An exposed isoleucine, flanked by a tyrosine and a threonine, lay at the centre of the site on the target, a fibronectin type-III domain-containing protein from Sphingobacterium. The binder was a helical miniprotein of 94 residues. All structures and changes in binding came from computation, with nothing measured at the bench.

Target sequence: MNIKQQALGGFKRASDEAVLAKGKTVLLAMTNNPNFENPNPALAALVEVVDTYEQKLSVARWRRRSTEDTTIKNEARNAVEKMLKRLAFYVTHAADGSLSVLLSSGFDVSGLPQKKDAPTGVTGVNLRDGGQSGQMRLDFDKNKLAKIYEYQICEVDSRGLPGEWNEGYITTSSRHNVIAPLTFLQCYGVRVRAINGYGRSEWSEIVIHVVR

Starting binder: DEDDELNRRFAEAVRRHREPAEAFVRAMDALAGDGDDSDEAYQRRFARIMAAAEGENAEFLWILFGYAIAMGLSIRDVYYLVKNELHQLRLAEQ

That isoleucine was Ile170, and the binder's fifth helix lay across it. Along this helix, Tyr80 and Leu81 covered Ile170, while Asn84, His87 and Gln88 hydrogen-bonded to the target backbone. From the first helix, Asp3 and Asp4 formed salt bridges with target Lys147 and Lys142. Each step mutated the incumbent, the best binder so far. Residues numbered above 94 always belong to the target.

Step 1 changed isoleucine 69 to valine, leucine 81 to lysine and glutamine 94 to tyrosine. Ile69 had grazed target Ile3 and Leu99, Leu81 had nestled against Ile148, Ile170, Thr171 and Thr172, and the Gln94 backbone had hydrogen-bonded to Gln132. With these mutations introduced, predicted affinity fell sharply. No reliable complex emerged, perhaps because a charge suited the largely nonpolar patch under position 81 poorly.

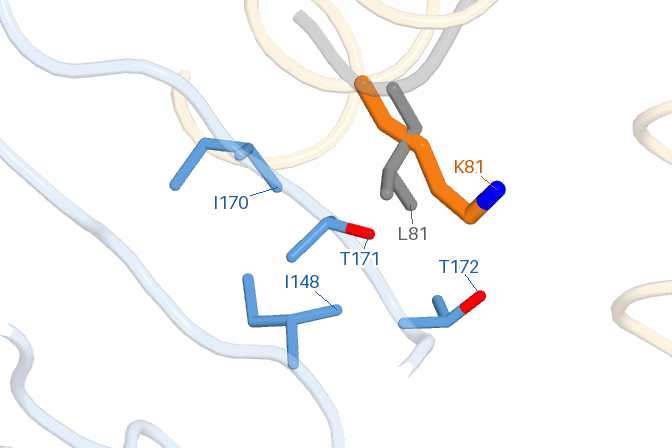
Leucine 81 to lysine, with the old side chain gray, the new one orange, and target Ile148, Ile170, Thr171 and Thr172 blue. Dashes in these pictures mark polar contacts in a single prediction; some don't hold up in repeat predictions, and the text doesn't count them.

Step 2 changed alanine 47 to glutamate, away from the interface, and glutamine 94 to isoleucine, beside Gln132. Predicted affinity for this variant went down. The binder shifted, though Ile94 kept the backbone hydrogen bond and added packing against Gln132, so the contacts did not explain the loss.

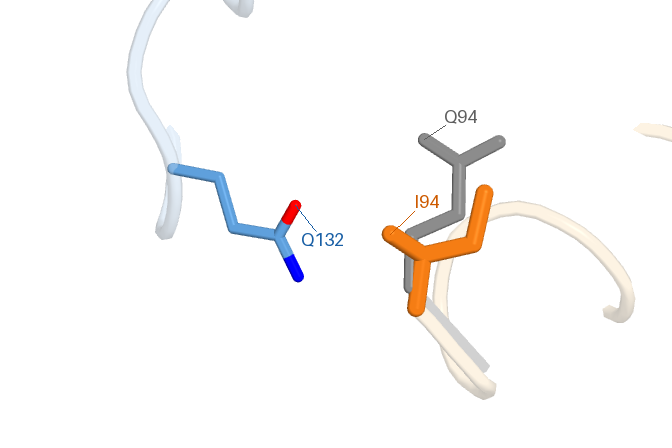
Glutamine 94 to isoleucine beside target Gln132, with the old binder overlaid on the new pose.

Step 3 changed tryptophan 62 to arginine, tyrosine 80 to leucine and histidine 87 to arginine. Trp62 had made no lasting contact, Tyr80 had rested on Ile170, and His87 had bonded to the Ala180 backbone. After these mutations, the complex was predicted to form about as readily, and the incumbent stayed. In a shifted pose, Leu80 still covered Ile170, while Arg87 lay against Tyr169 and bonded to the backbones of Val178 and Ala180. Both apparently did their predecessors' jobs.

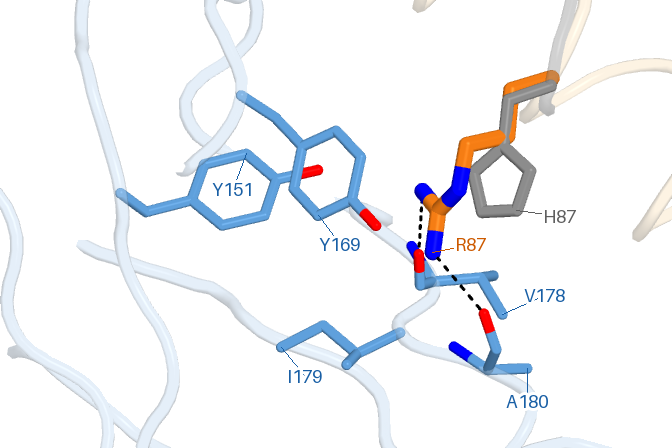
Histidine 87 to arginine near target Tyr169, Val178 and Ala180.

Step 4 turned to asparagine 7 to lysine, glutamate 40 to lysine and tyrosine 80 to isoleucine. Asn7 had touched Thr172 and Tyr80 had touched Ile170, while Glu40 had no regular partner. The set badly hurt predicted binding, leaving the binder without a dependable placement. Added positive charge near the target's lysines was one possible cause, though no mutation was isolated.

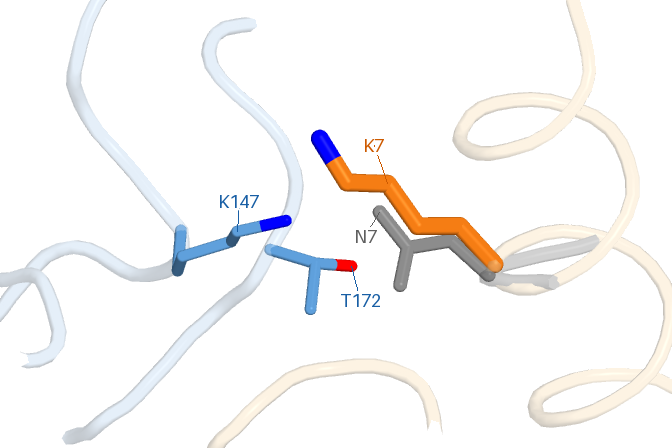
Asparagine 7 to lysine, overlaid on the earlier pose beside target Lys147 and Thr172.

Step 5 changed isoleucine 69 to leucine, histidine 87 to tyrosine and glutamine 88 to alanine. Ile69 had been peripheral, His87 had bonded to Ala180, and Gln88 had both packed against Val178 and bonded to its backbone. With these in place, computed affinity dropped steeply. Leu69 met target Gln6 and Tyr87 kept the Ala180 bond, but Ala88 lost touch with the target. The binder moved and gave up other contacts with Tyr169, Ala180 and Gln132, suggesting that Gln88 had helped hold the helix in register.

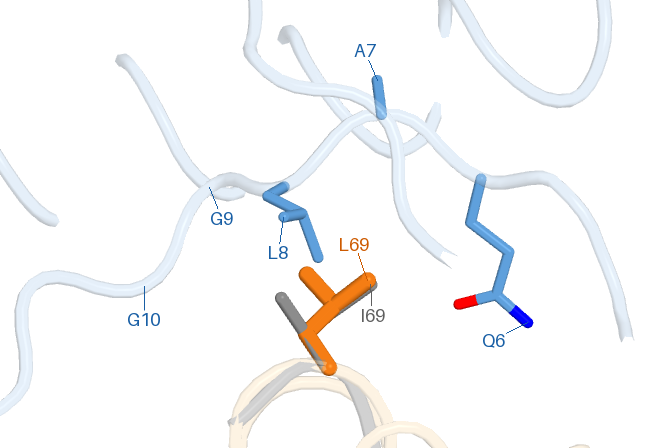
Isoleucine 69 to leucine near target Gln6 through Gly10, with the old binder overlaid on the new pose.

Step 6 changed aspartate 4 to tryptophan, glutamine 43 to threonine and alanine 70 to leucine. Only Asp4 had engaged the target, through Lys142. Predicted affinity for the variant went far down. Trp4 and Leu70 found no partner, Thr43 brushed target His93, and the altered pose brought binder Arg76 near Arg200. Losing the salt bridge probably contributed.

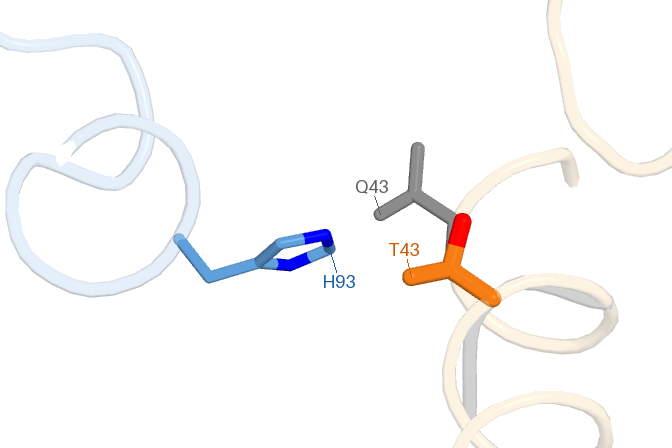
Glutamine 43 to threonine near target His93, with the old binder overlaid on the new pose.

Step 7 changed methionine 50 to leucine, off the interface, and histidine 87 to tryptophan, at the bond to Ala180. Once so mutated, the binder was expected to form its complex much less readily. Trp87 leaned on Ala180 without a hydrogen bond. Binder Met71 reached Lys147, but Asn84 and Gln88 lost their bonds to the target backbone, as though the bulky ring had levered the helix out of position.

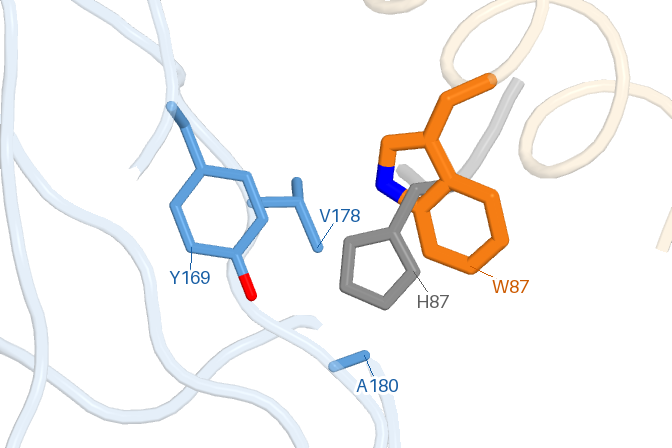
Histidine 87 to tryptophan near target Tyr169, Val178 and Ala180.

Step 8 concerned phenylalanine 65 to histidine and glycine 66 to glutamine, fourth-helix positions with no sustained target contact. The pair helped predicted binding, and this design became the incumbent. Neither new residue engaged the target, so the effect seemed indirect. Replacing a flexible glycine may have steadied the helix.

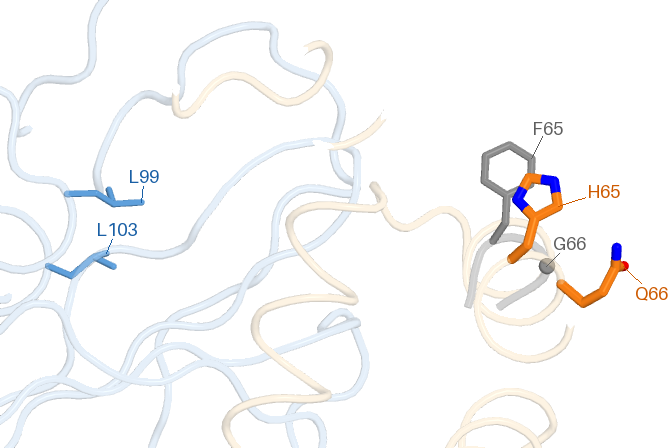
Phenylalanine 65 to histidine and glycine 66 to glutamine, with target Leu99 and Leu103.

Step 9 changed leucine 81 to tryptophan, histidine 87 to methionine and leucine 91 to tyrosine. Leu81 had filled the patch around Ile170, His87 had bonded to Ala180, and Leu91 had covered Val178 and Ala180. With these introduced, modelled affinity fell heavily. The pose moved, and although Tyr91 kept the leucine's partners, Trp81 retained only Ile170 and Met87 traded the hydrogen bond for packing against Tyr169. Excess bulk at 81 and the missing bond were both plausible causes.

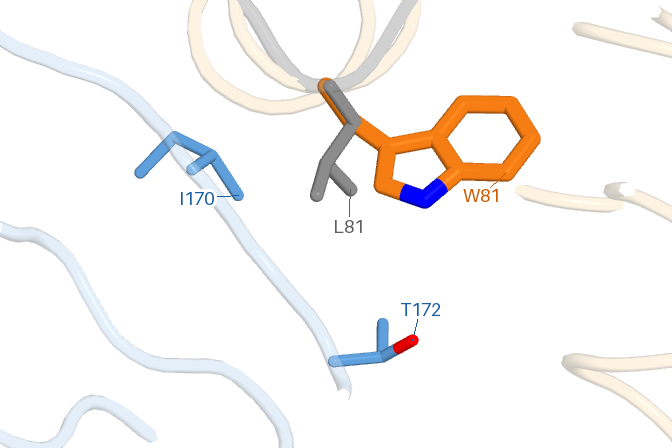
Leucine 81 to tryptophan near target Ile170 and Thr172, with the old binder overlaid on the new pose.

Step 10 changed leucine 81 to glutamine, asparagine 84 to histidine and glutamine 94 to glycine. Leu81 had sat on the central patch and Gln94 beside Gln132. Asn84 had packed against Tyr169 and bonded to Tyr151 and the Ile170 backbone. Predicted affinity for this variant plunged, and no trustworthy pose remained. A polar residue at 81 and a ring replacing the compact amide may together have disrupted the centre.

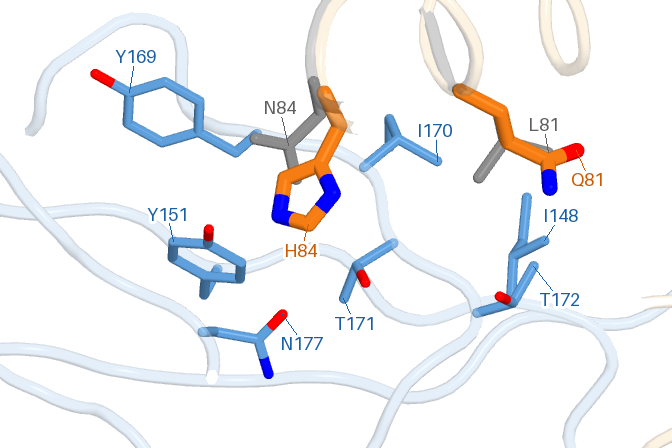
Asparagine 84 to histidine and leucine 81 to glutamine, overlaid on the earlier pose near target Ile148, Tyr151, Tyr169 and Ile170.

Step 11 changed aspartate 4 to glutamate, at the Lys142 salt bridge, and tryptophan 62 to glutamine, outside the contact surface. The resulting complex was predicted to form about as readily, and neither mutation was kept. Glu4 preserved the bridge and also packed against Lys142, suggesting that charge mattered more there than length.

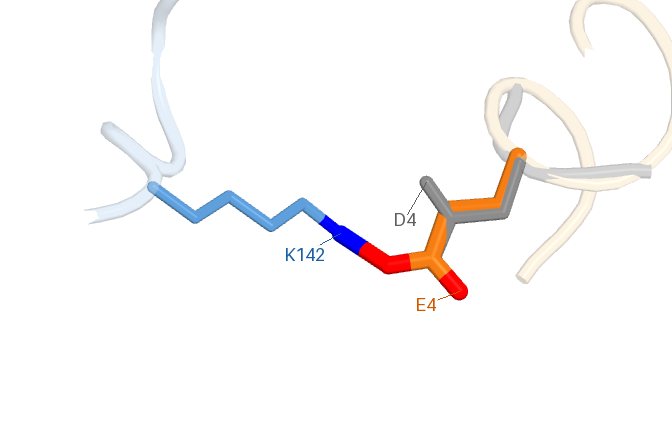
Aspartate 4 to glutamate beside target Lys142.

Step 12 brought glutamine 43 to arginine, alanine 47 to glutamate and tryptophan 62 to glutamine. None of the old residues had held the target. Together the mutations helped computed binding, and all were carried forward. The new residues made no lasting target contact either. Arg43 and Glu47, a helical turn apart, may have stabilized the binder by pairing, an option Glu47 had lacked in step 2.

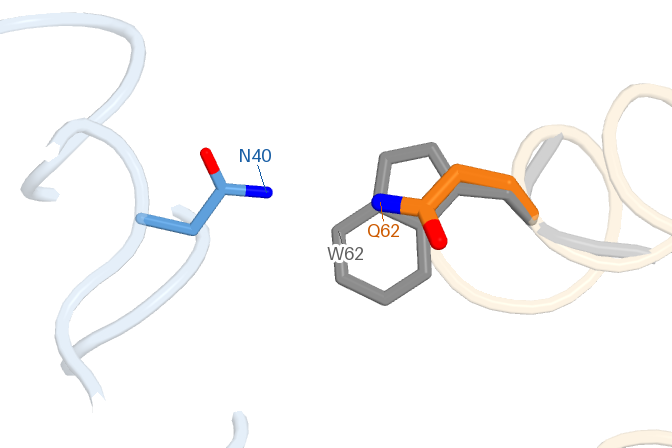
Tryptophan 62 to glutamine with target Asn40, the old binder overlaid on the new pose.

Step 13 changed glycine 72 to isoleucine, leucine 73 to glutamine and histidine 87 to isoleucine. In the binder's loop, Gly72 had been free of the target and Leu73 had touched Ile148, while farther along His87 had bonded to Ala180. With these introduced, predicted affinity fell a long way. Ile72 reached Gly197 and Gln73 stayed on Ile148, but Ile87 merely skimmed Tyr169, and the displaced binder lost its bond to Gln132. New packing elsewhere apparently could not offset the lost hydrogen bonds or a possibly strained loop.

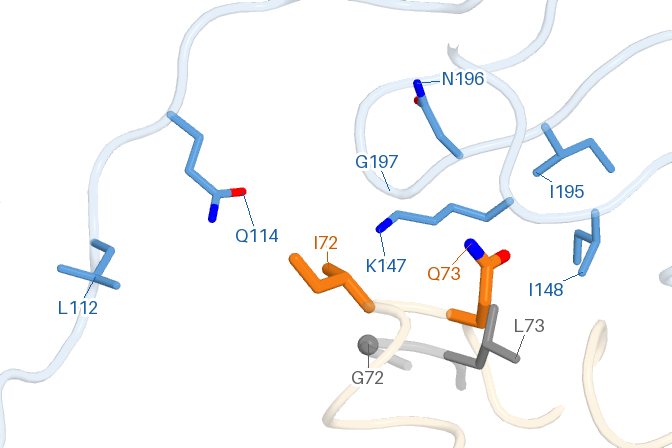
Leucine 73 to glutamine and glycine 72 to isoleucine near target Lys147, Ile148, Ile195 and Gly197.

Step 14 changed alanine 70 to leucine, methionine 71 to glutamate and asparagine 84 to phenylalanine. Ala70 had lacked a partner, Met71 had grazed Lys147, and Asn84 had bonded to Tyr151 and Ile170. Predicted affinity for the variant went down drastically, with no credible docked arrangement. Phenylalanine could not make the asparagine's hydrogen bonds, which made it the likeliest cause.

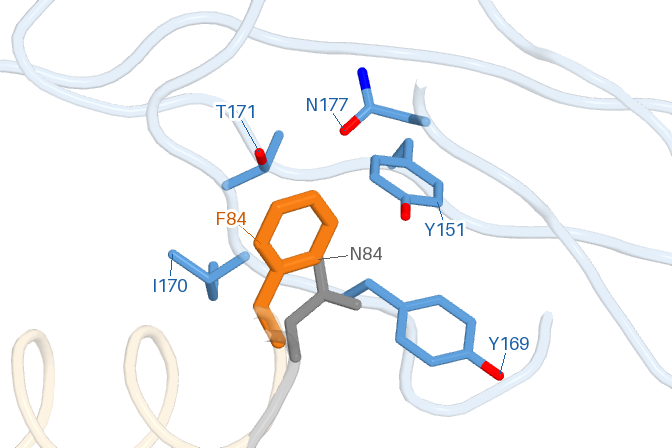
Asparagine 84 to phenylalanine, overlaid on the earlier pose near target Tyr151, Tyr169 and Ile170.

Step 15 changed alanine 11 to valine, methionine 50 to phenylalanine and tyrosine 80 to lysine. Only Tyr80 had engaged the target, covering Ile170 and, in this incumbent, hydrogen-bonding to Glu167. After these mutations, the complex was predicted to form much more readily, and the variant became the incumbent. Lys80 still lay on Ile170, bonded to the Glu167 backbone and gained a salt bridge with Glu150. Val11 just reached Thr172, and Phe50 stayed off the target.

As the pose adjusted, binder Asn7 and Met71 engaged Lys147, Arg76 approached Arg200, and Asp77 and Leu81 left Ile148. Lysine seemed well suited, with a hydrocarbon stem for the isoleucine and a charged tip for the acid beyond, although its share of the gain was not isolated.

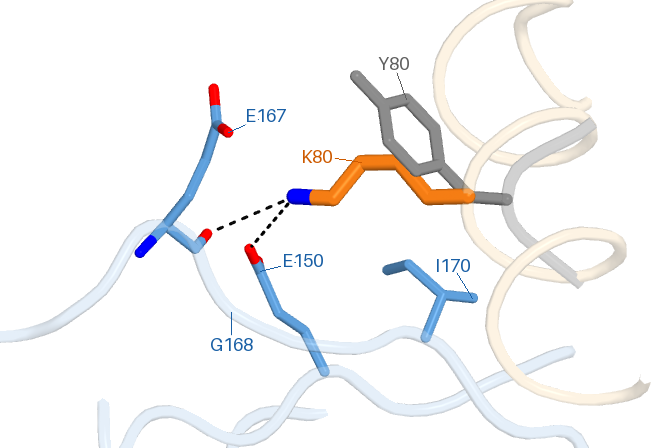
Tyrosine 80 to lysine near target Glu150, Glu167, Gly168 and Ile170.

Step 16 took up methionine 71 to tryptophan, arginine 76 to aspartate and glutamine 94 to arginine. Met71 had rested on Lys147, Arg76 had sat near the likewise positive Arg200, and Gln94 had brushed Gln132 and Gln135. The combination hurt predicted binding. Trp71 kept Lys147 and gained a backbone-to-backbone bond with Gly197, but Asp76 and Arg94 found no partners. Binder Asp3 lost its packing against Lys147, and Lys80 lost its links to Glu150 and Glu167, which may have outweighed any relief of repulsion.

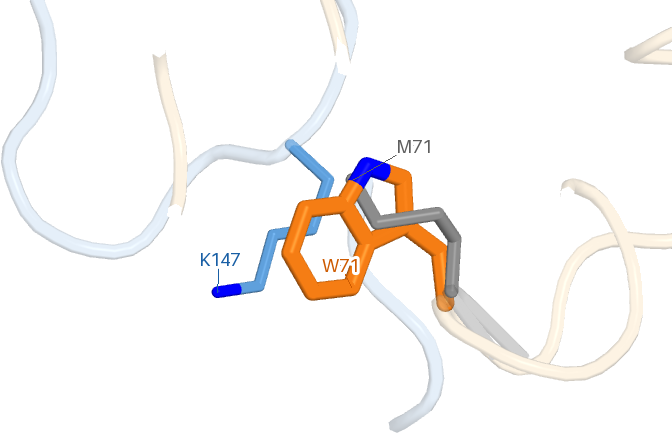
Methionine 71 to tryptophan beside target Lys147, with the old binder overlaid on the new pose.

The best design was that of step 15, which also carried the mutations of steps 8 and 12. Its interface was modelled with confidence, and its predicted binding far exceeded that of the start.

Final binder: DEDDELNRRFVEAVRRHREPAEAFVRAMDALAGDGDDSDEAYRRRFERIFAAAEGENAEFLQILHQYAIAMGLSIRDVYKLVKNELHQLRLAEQ

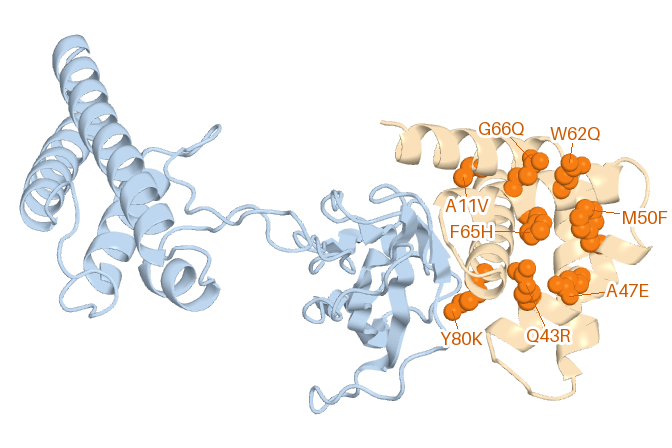
The final complex, with the target pale blue, the binder pale orange and the side chains that differ from the start as orange spheres.

Overall, the predictions favored a helix laid across target Ile170, with lysine at binder position 80 reaching Glu150, leucine at 81 on Ile170 through Thr172, and leucine at 91 over Val178 and Ala180. They favored side chains that hydrogen-bonded to the target backbone: asparagine at 84, histidine or arginine at 87, and glutamine at 88. Acids at 3, 4 and 77 matched target Lys147, Lys142 and Arg200, and mutations away from the interface also helped, possibly by steadying the fold. Designs fared poorly with a polar or oversized residue at 81, a ring at 84, a large aromatic or nonpolar residue at 87, alanine at 88, or the loss of the acid at 4, though each of these came with other mutations.